# Side-chain replacements in a nanobody against streptococcal 8-oxo-dGTP diphosphatase

The starting design was a 124-residue nanobody modelled against Streptococcus 8-oxo-dGTP diphosphatase.

Target: MSKNHFKLYAAVFPIIQDQNGNILLHRRQNTGYMDGFWDLAGTGHIDPNETATEALIRECQEELGIEIQAEALELIHTVHRTGQEDDFPYIYLYFKVSDFNGKPQIMEEKKNAELVWFAPDHLPDLMIEDRKIAILKALAGTIYQEWRT

Starting design: DVQLVESGGGLVQPGGSLRLSCAYSGSGYKIEIIDWYRQAPGKERELVAGIFFGSPGYADSTNYADSVKGRFTISRDSAKNTVYLQMNSLKPEDTAVYYCNAVAAPGVRVGQYWGQGTQVTVSS

Modelled complex:
């Protein structure tokens, strides 16, 4: 059976909220991408033979030291990002995290400068733009977006 | 309280132009995303164009539905708290009620806020 279909990358993005609705963000450093900017923590690519929820659980454990049960995850927003030239296309999967064990902390200090809770109406100005748009629309109930770059 | 007031709709011939305005207010609330949606009779509401407000010193970001790309332009005048939708080369299929939408978080809950809509009719 020959399967020669279009392929794209997939990444997972946890929207972690406290009891007051504040969103957990980290400030990037020494990553080579948008350093100094605020971003969602616990993000990453889906590895081979991994489901999206398995990837999210792994990334959150590795970056934040927290344990998440699959039942605590709800997919609330998806972005199909189509690229041009050297910019590969992606499916971005945003999950709401309703519960977790442990206290979020910086596990990769060289790549993460700060870990802070922000209210949705006071997200930082120096935040990755695509992430801020996606978070706000996701929490407002928009389930799907398409971006052309 | 988030308030959105649309204006500029009307009757126009195919090939014509209209400019819609969305005056937005929300004292004490940060409004960073304004979208235009439209709904034709018997159809679902669909996104037409969106604008994300850039921070001071940064450009705004815009996006468009494929069906209007190249014909419609979204823009804003921050001094007037107004977002515009310039609609050129209008077609009968652009006939719809056009709604302004804001995403905002007055308090802790993020929500969508809608204007009452303005009718656009493209007919010969």
């Amino acid at each position: 059976m020959s399967k020669n279909h279009f392929k794209l990358y997939a990444a997972v993005f946890p929207i972690i909220q406290d009891q007051n609705g504040n969103i957990l963000l980290h400030r990037r450093q020494n990553t080579g991408y948008m350093d100094g900017f605020w971003d969602l923590a616990g993000t990453g690519h889906i590895d081979p033979n991994e489901t999206a929820t398995e990837a999210l659980i792994r990334e959150c454990q590795e970056e934040l030291g927290i344990e998440i049960q699959a039942e605590a995850l709800e997919l609330i927003h998806t972005v199909h990002r189509t690229g041009q030239e050297d910019d590969f296309p992606y499916i971005y999967l945003y999950f709401k995290v309703s519960d977790f064990n442990g206290k979020p902390q910086i596990m990769e200090e060289k790549k993460n400068a700060e870990l802070v809770w922000f209210a949705p109406d006071h997200l930082p100005d120096l935040m990755i733009e695509d992430r801020k748009i996606a978070i706000l629309k996701a929490l407002a109930g928009t389930i799907y977006q398409e971006w052309r770059t | 309280d988030v308030q959105l007031v649309e204006s500029g709709g009307g009757l126009v011939q195919p090939g014509g132009s209209l400019r819609l305005s969305c005056a937005y207010s929300g004292s004490g609330y940060k409004i960073e995303i304004i979208d235009w949606y439209r709904q034709a009779p018997g159809k679902e509401r669909e996104l037409v164009a969106g604008i994300f407000f850039g921070s001071p010193g940064y450009a705004d970001s815009t996006n468009y539905a494929d069906s209007v790309k190249g014909r419609f332009t979204i823009s804003r005048d921050s001094a007037k708290n107004t977002v515009y939708l310039q609609m050129n080369s209008l077609k009968p299929e652009d006939t719809a009620v056009y709604y302004c939408n804001a995403v905002a978080a007055p308090g802790v809950r993020v929500g969508q806020y809608w204007g009452q809509g303005t009718q656009v009719t493209v007919s010969s």

All structures and binding effects were computed rather than measured. Numbering is sequential along each chain and follows no antibody scheme.

The binder sat on a target helix and its flanking loops. In CDR1, I33 lay against target I133, L136 and K137, while K30, E32 and D35 formed salt bridges with target D125, K132 and K137, respectively. F52 in CDR2 rested on the helix, and CDR3 covered a largely nonpolar patch around target P120, L136 and A140. Framework residues S61 and D66 reached target E129 and R148.

## 1. V103W/G111L

Modelling suggested that, upon V103W/G111L, the binder lost much of its affinity. In CDR3, V103 had contacted target L136 and G111 had grazed target A140. The variant could not be placed reliably. The added bulk may not have fitted, but neither replacement was tested alone.

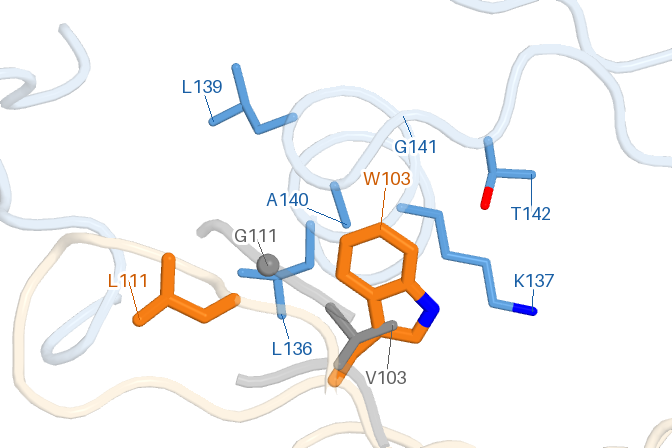
V103W/G111L laid onto the earlier pose near target L136 and A140, with old side chains gray, new ones orange and target residues blue. Throughout, dashed lines are the polar contacts of just the one model drawn; the text goes by what most predictions agree on, which may be fewer bonds.

## 2. D35Y/F52H

D35Y/F52H was a large predicted loss for binding. Binder D35 had paired with target K137, and F52 had covered target E129, K132 and I133. No dependable pose emerged. Removing the acid, making the ring more polar, or both could have been responsible.

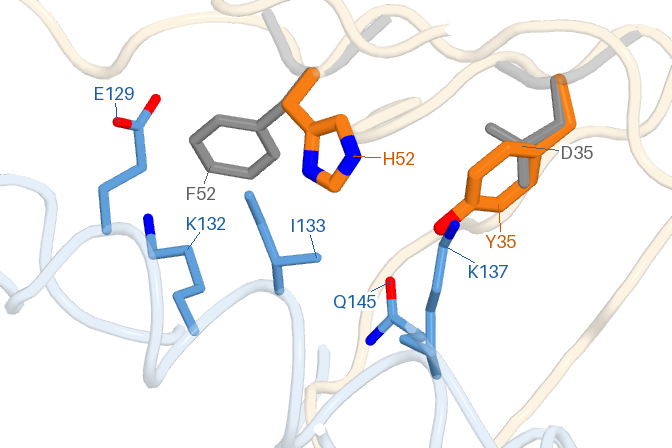
D35Y/F52H laid onto the earlier pose, with target E129, K132, I133 and K137.

## 3. A105E

The A105E variant was predicted to bind far more weakly than the running best. This CDR3 alanine had nestled against target P120 and D121. The variant's placement was uncertain, but a longer, negatively charged side chain plausibly crowded the loop and repelled its aspartate.

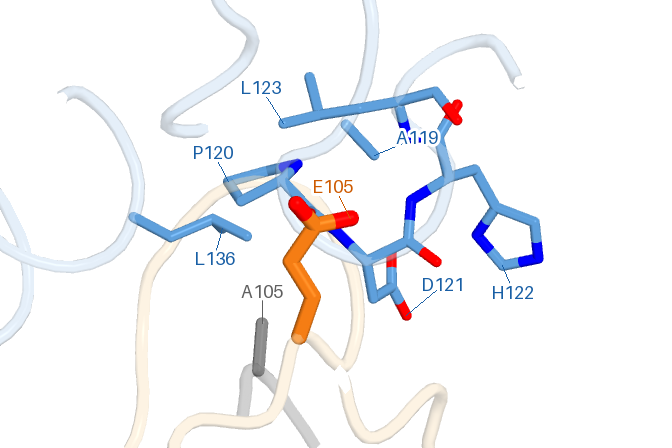
A105E laid onto the earlier pose beside target P120 and D121.

## 4. F52R

Relative to the running best, F52R greatly weakened the modelled association. Arginine could in principle pair with target E129, yet no convincing complex resulted. A cation probably suited neighbouring target K132 and I133 less well than the nonpolar ring had.

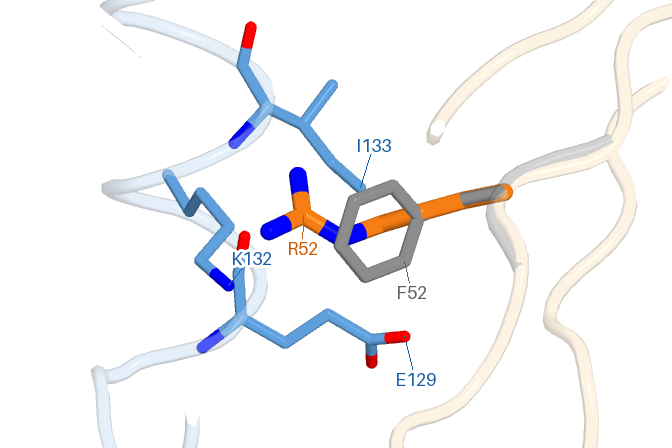
F52R laid onto the earlier pose, with target E129, K132 and I133.

## 5. I33K

I33K was expected to weaken binding severely. Binder I33 had lain against target I133, L136 and K137, whereas the variant had no reliable pose. Lysine would have brought charge into a hydrophobic contact beside another lysine, a likely source of the penalty.

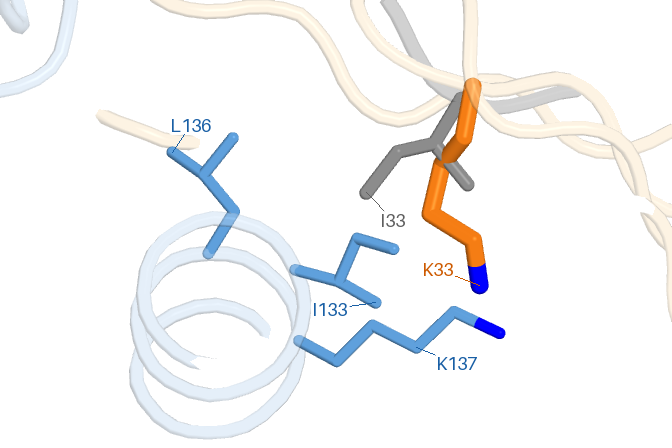
I33K laid onto the earlier pose, with target I133, L136 and K137.

## 6. S55T

Modelling suggested that the binder roughly retained its affinity upon S55T. In CDR2, serine had only brushed target D125, and threonine packed against it without evident benefit. The starting design remained the running best.

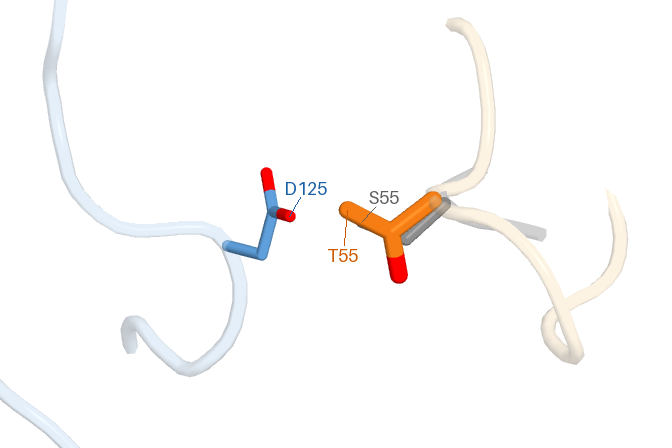
S55T beside target D125.

## 7. F52W/V110Y

F52W/V110Y was a large computed loss for binding. Binder F52 had rested on the helix, and V110 had sat among target P120, L136, L139 and A140. The variant could not be positioned with confidence. Either larger ring may have overfilled its site.

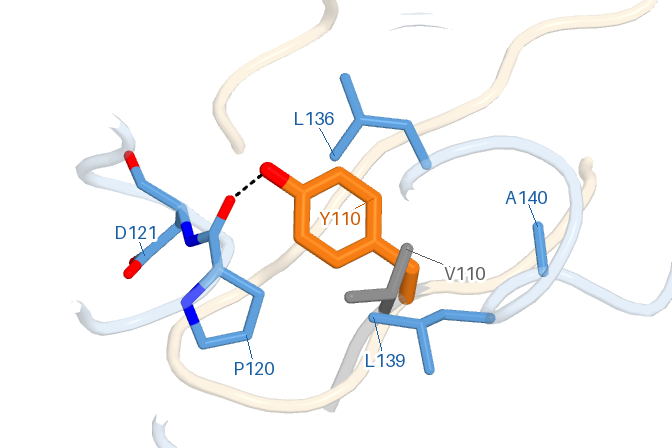
V110Y with target P120, L136, L139 and A140.

## 8. E32Y/G54R

The E32Y/G54R variant was predicted to bind more tightly than the running best. Binder position 32 gave up its salt bridge with target K132. The tyrosine instead hydrogen-bonded to the backbone of target P120 and L123 and packed against those residues, K132 and L136. In CDR2, R54 formed a salt bridge with target E129, where glycine had made no stable contact.

Nearby, binder S55 and G107 gained hydrogen bonds to target D125 and D121, respectively. Binder K30 left target D125 and the like-charged K132 to rest on D121, and binder I33 lost contact with target L136. Both the fuller packing and the new charge pair may have helped, but their effects were not separated. This variant became the running best.

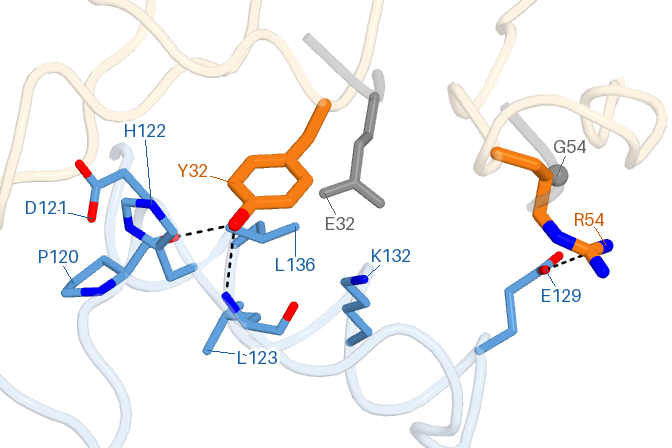
E32Y/G54R with target P120, L123, E129, K132 and L136.

## 9. Y32R/G111R

Relative to the running best, Y32R/G111R sharply weakened the predicted association. Binder R32 still touched target L136, but lacked tyrosine's hydrogen bonds and placed positive charge near target K132. Binder K30 and A105 lost contact with target D121 and P120, respectively. Because binder R111, like glycine, only grazed target A140, position 32 was the likelier cause, although it was not isolated.

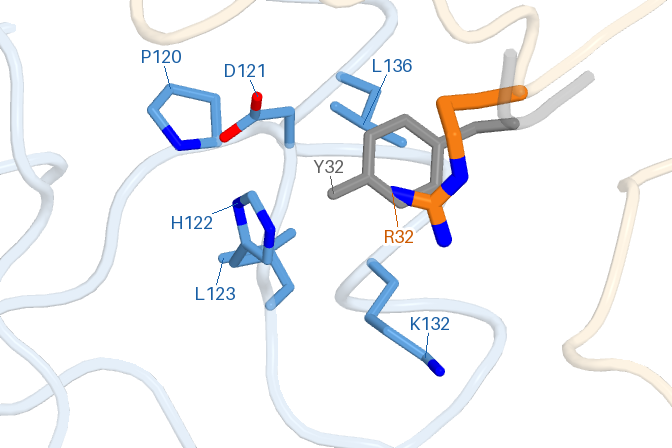
Y32R with target P120, L123, K132 and L136.

## 10. V110A

V110A was expected to weaken binding greatly. Valine had occupied the patch formed by target P120, L136, L139 and A140, and trimming it left no trustworthy pose. Together with the tyrosine-containing variant of trial 7, this suggested a need for a medium-sized hydrophobic side chain.

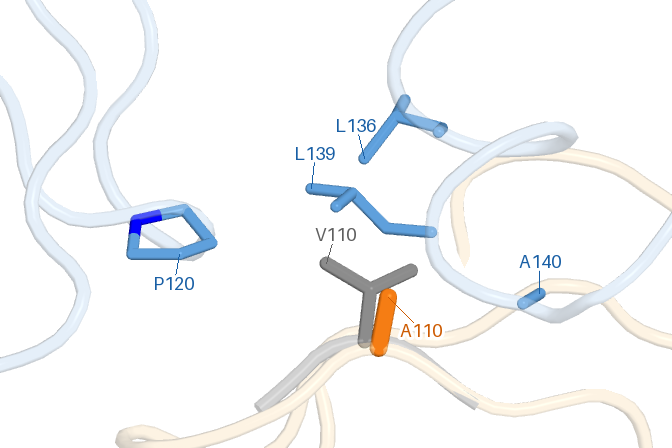
V110A with target P120, L136, L139 and A140.

## 11. S55Q

Upon S55Q, the binder's modelled affinity stayed about the same. Serine's hydrogen bond to target D125 gave way to packing against that residue. As with threonine, the position appeared tolerant, and S55 was kept.

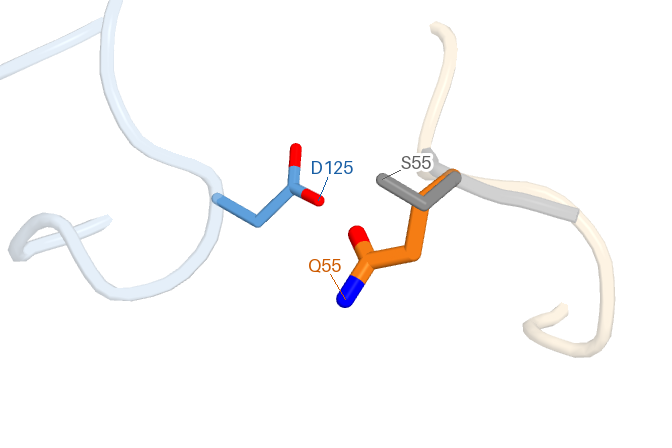
S55Q beside target D125.

## 12. Q112Y

Q112Y was a predicted loss for binding. In CDR3, glutamine had hydrogen-bonded to target T142 and the backbone of target A140. Tyrosine packed against both and kept the T142 bond, but lost the backbone bond, which may explain the decline. The salt bridge between binder D66 and target R148 also disappeared.

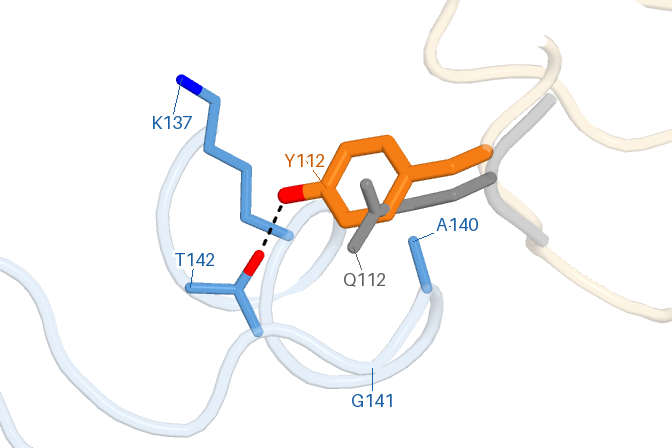
Q112Y with target A140 and T142.

## 13. F52V

The F52V variant was computed to bind more weakly than the running best. Valine kept contact with target I133 but no longer reached E129 or K132. Binder Y32 and S55 gained loop contacts, while binder G107 lost its bond to the target D121 backbone. Phenylalanine's reach thus seemed to matter alongside its nonpolar character.

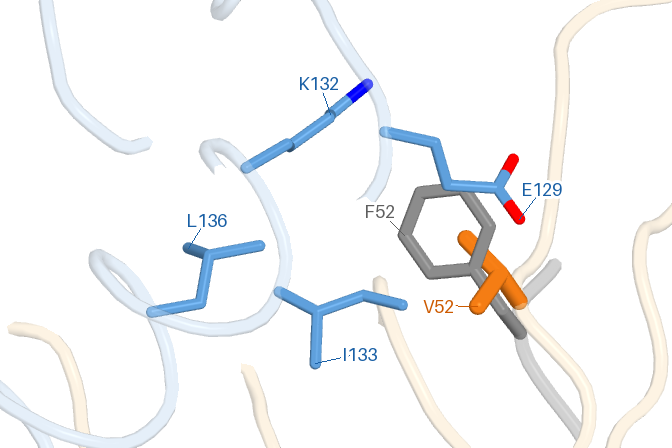
F52V with target E129, K132 and I133.

## 14. P106R

Relative to the running best, P106R strengthened the predicted association. This CDR3 proline had made no persistent contact, and arginine only skimmed target D121, so the contacts did not explain the gain. Attraction to the acidic loop or altered CDR3 flexibility may have contributed. P106R was carried forward with E32Y/G54R.

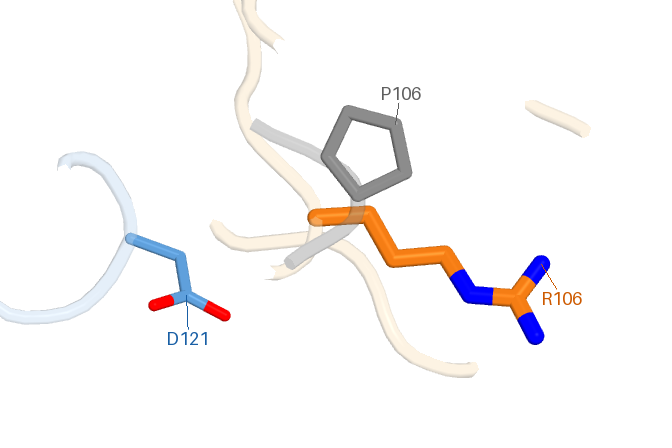
P106R near target D121.

## 15. Q112F

Q112F was expected to weaken binding. Phenylalanine lay against target A140 and T142 but hydrogen-bonded to neither. Binder V103 gained contact with target K137, and binder V108 lost contact with target N20. As with tyrosine, ring packing apparently could not replace glutamine's bond to the target backbone.

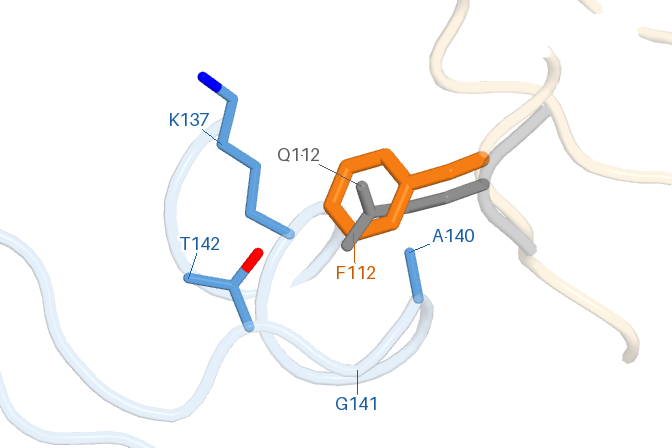
Q112F with target A140 and T142.

## 16. V108T

Modelling suggested that affinity was essentially retained upon V108T. In CDR3, valine had contacted target N20, G21 and P120. Threonine added contact with target N22 and a hydrogen bond to the N20 backbone, while binder Y32 lost its packing against target P120. These changes may have offset each other, and V108 was kept.

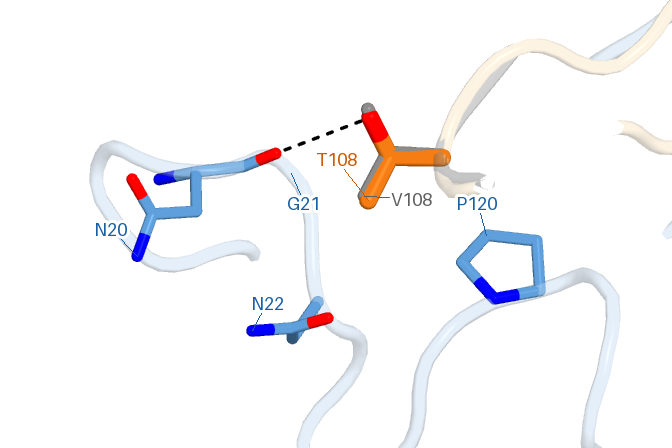
V108T with target N20, G21, N22 and P120.

## 17. V108T/V110P

V108T/V110P was a computed loss for binding. Binder T108 again bonded to the target N20 backbone. Binder P110 kept valine's contacts except target L136, and binder Y32 no longer packed against target L123. Since V108T alone was about neutral, proline probably caused the loss, perhaps by filling the patch less completely.

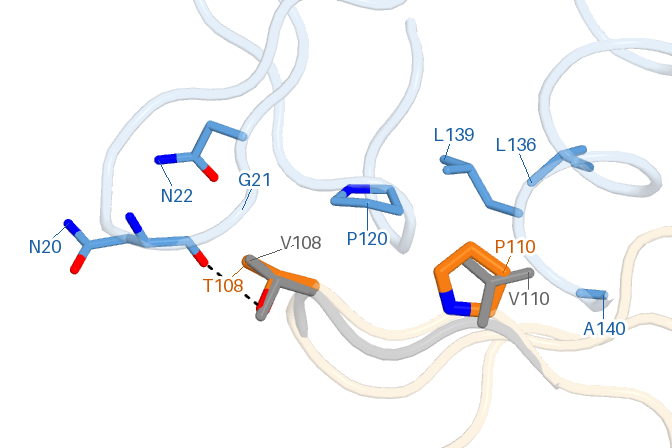
V108T/V110P with target N20, P120, L136, L139 and A140.

## 18. G107H

The G107H variant and the running best were predicted to bind about equally. Both residues hydrogen-bonded to target D121 through their main chain, which may explain the tolerance, although binder Y32 lost its packing against target P120. G107 was kept.

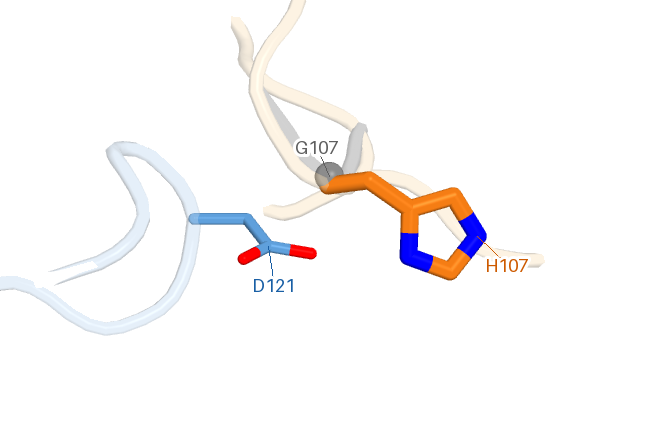
G107H beside target D121.

## Final design and target preferences

The best design carried E32Y/G54R/P106R. It was predicted to bind far better than the starting design, with a confidently modelled interface.

Final design: DVQLVESGGGLVQPGGSLRLSCAYSGSGYKIYIIDWYRQAPGKERELVAGIFFRSPGYADSTNYADSVKGRFTISRDSAKNTVYLQMNSLKPEDTAVYYCNAVAARGVRVGQYWGQGTQVTVSS

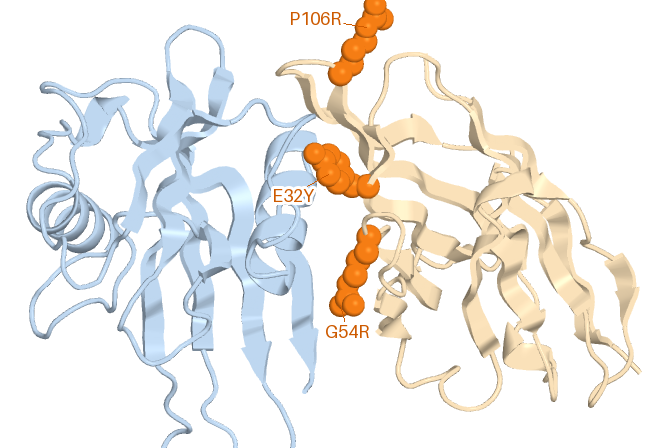
The whole final complex, with the target pale blue, the binder pale orange and the E32Y/G54R/P106R side chains as orange spheres.

The predictions favored a close-fitting nonpolar core against the target helix and P120, supplied by binder I33, F52, V110 and the small A105. Around it, they favored Y32 reaching the target loop backbone together with R54 pairing with target E129, arginine at binder position 106, and Q112 bonding to the target A140 backbone. Binder D35 and V103 appeared worth keeping, although each was changed only alongside another replacement. Binder positions 55, 107 and 108 tolerated the single replacements tried, without gain.

The predictions disfavored a positive charge at binder positions 33 and 52 and probably 32, an acid at 105, smaller side chains at 52 or 110, and aromatic rings at 112. Variants that put larger rings into the core also fared poorly, though only paired replacements tested this.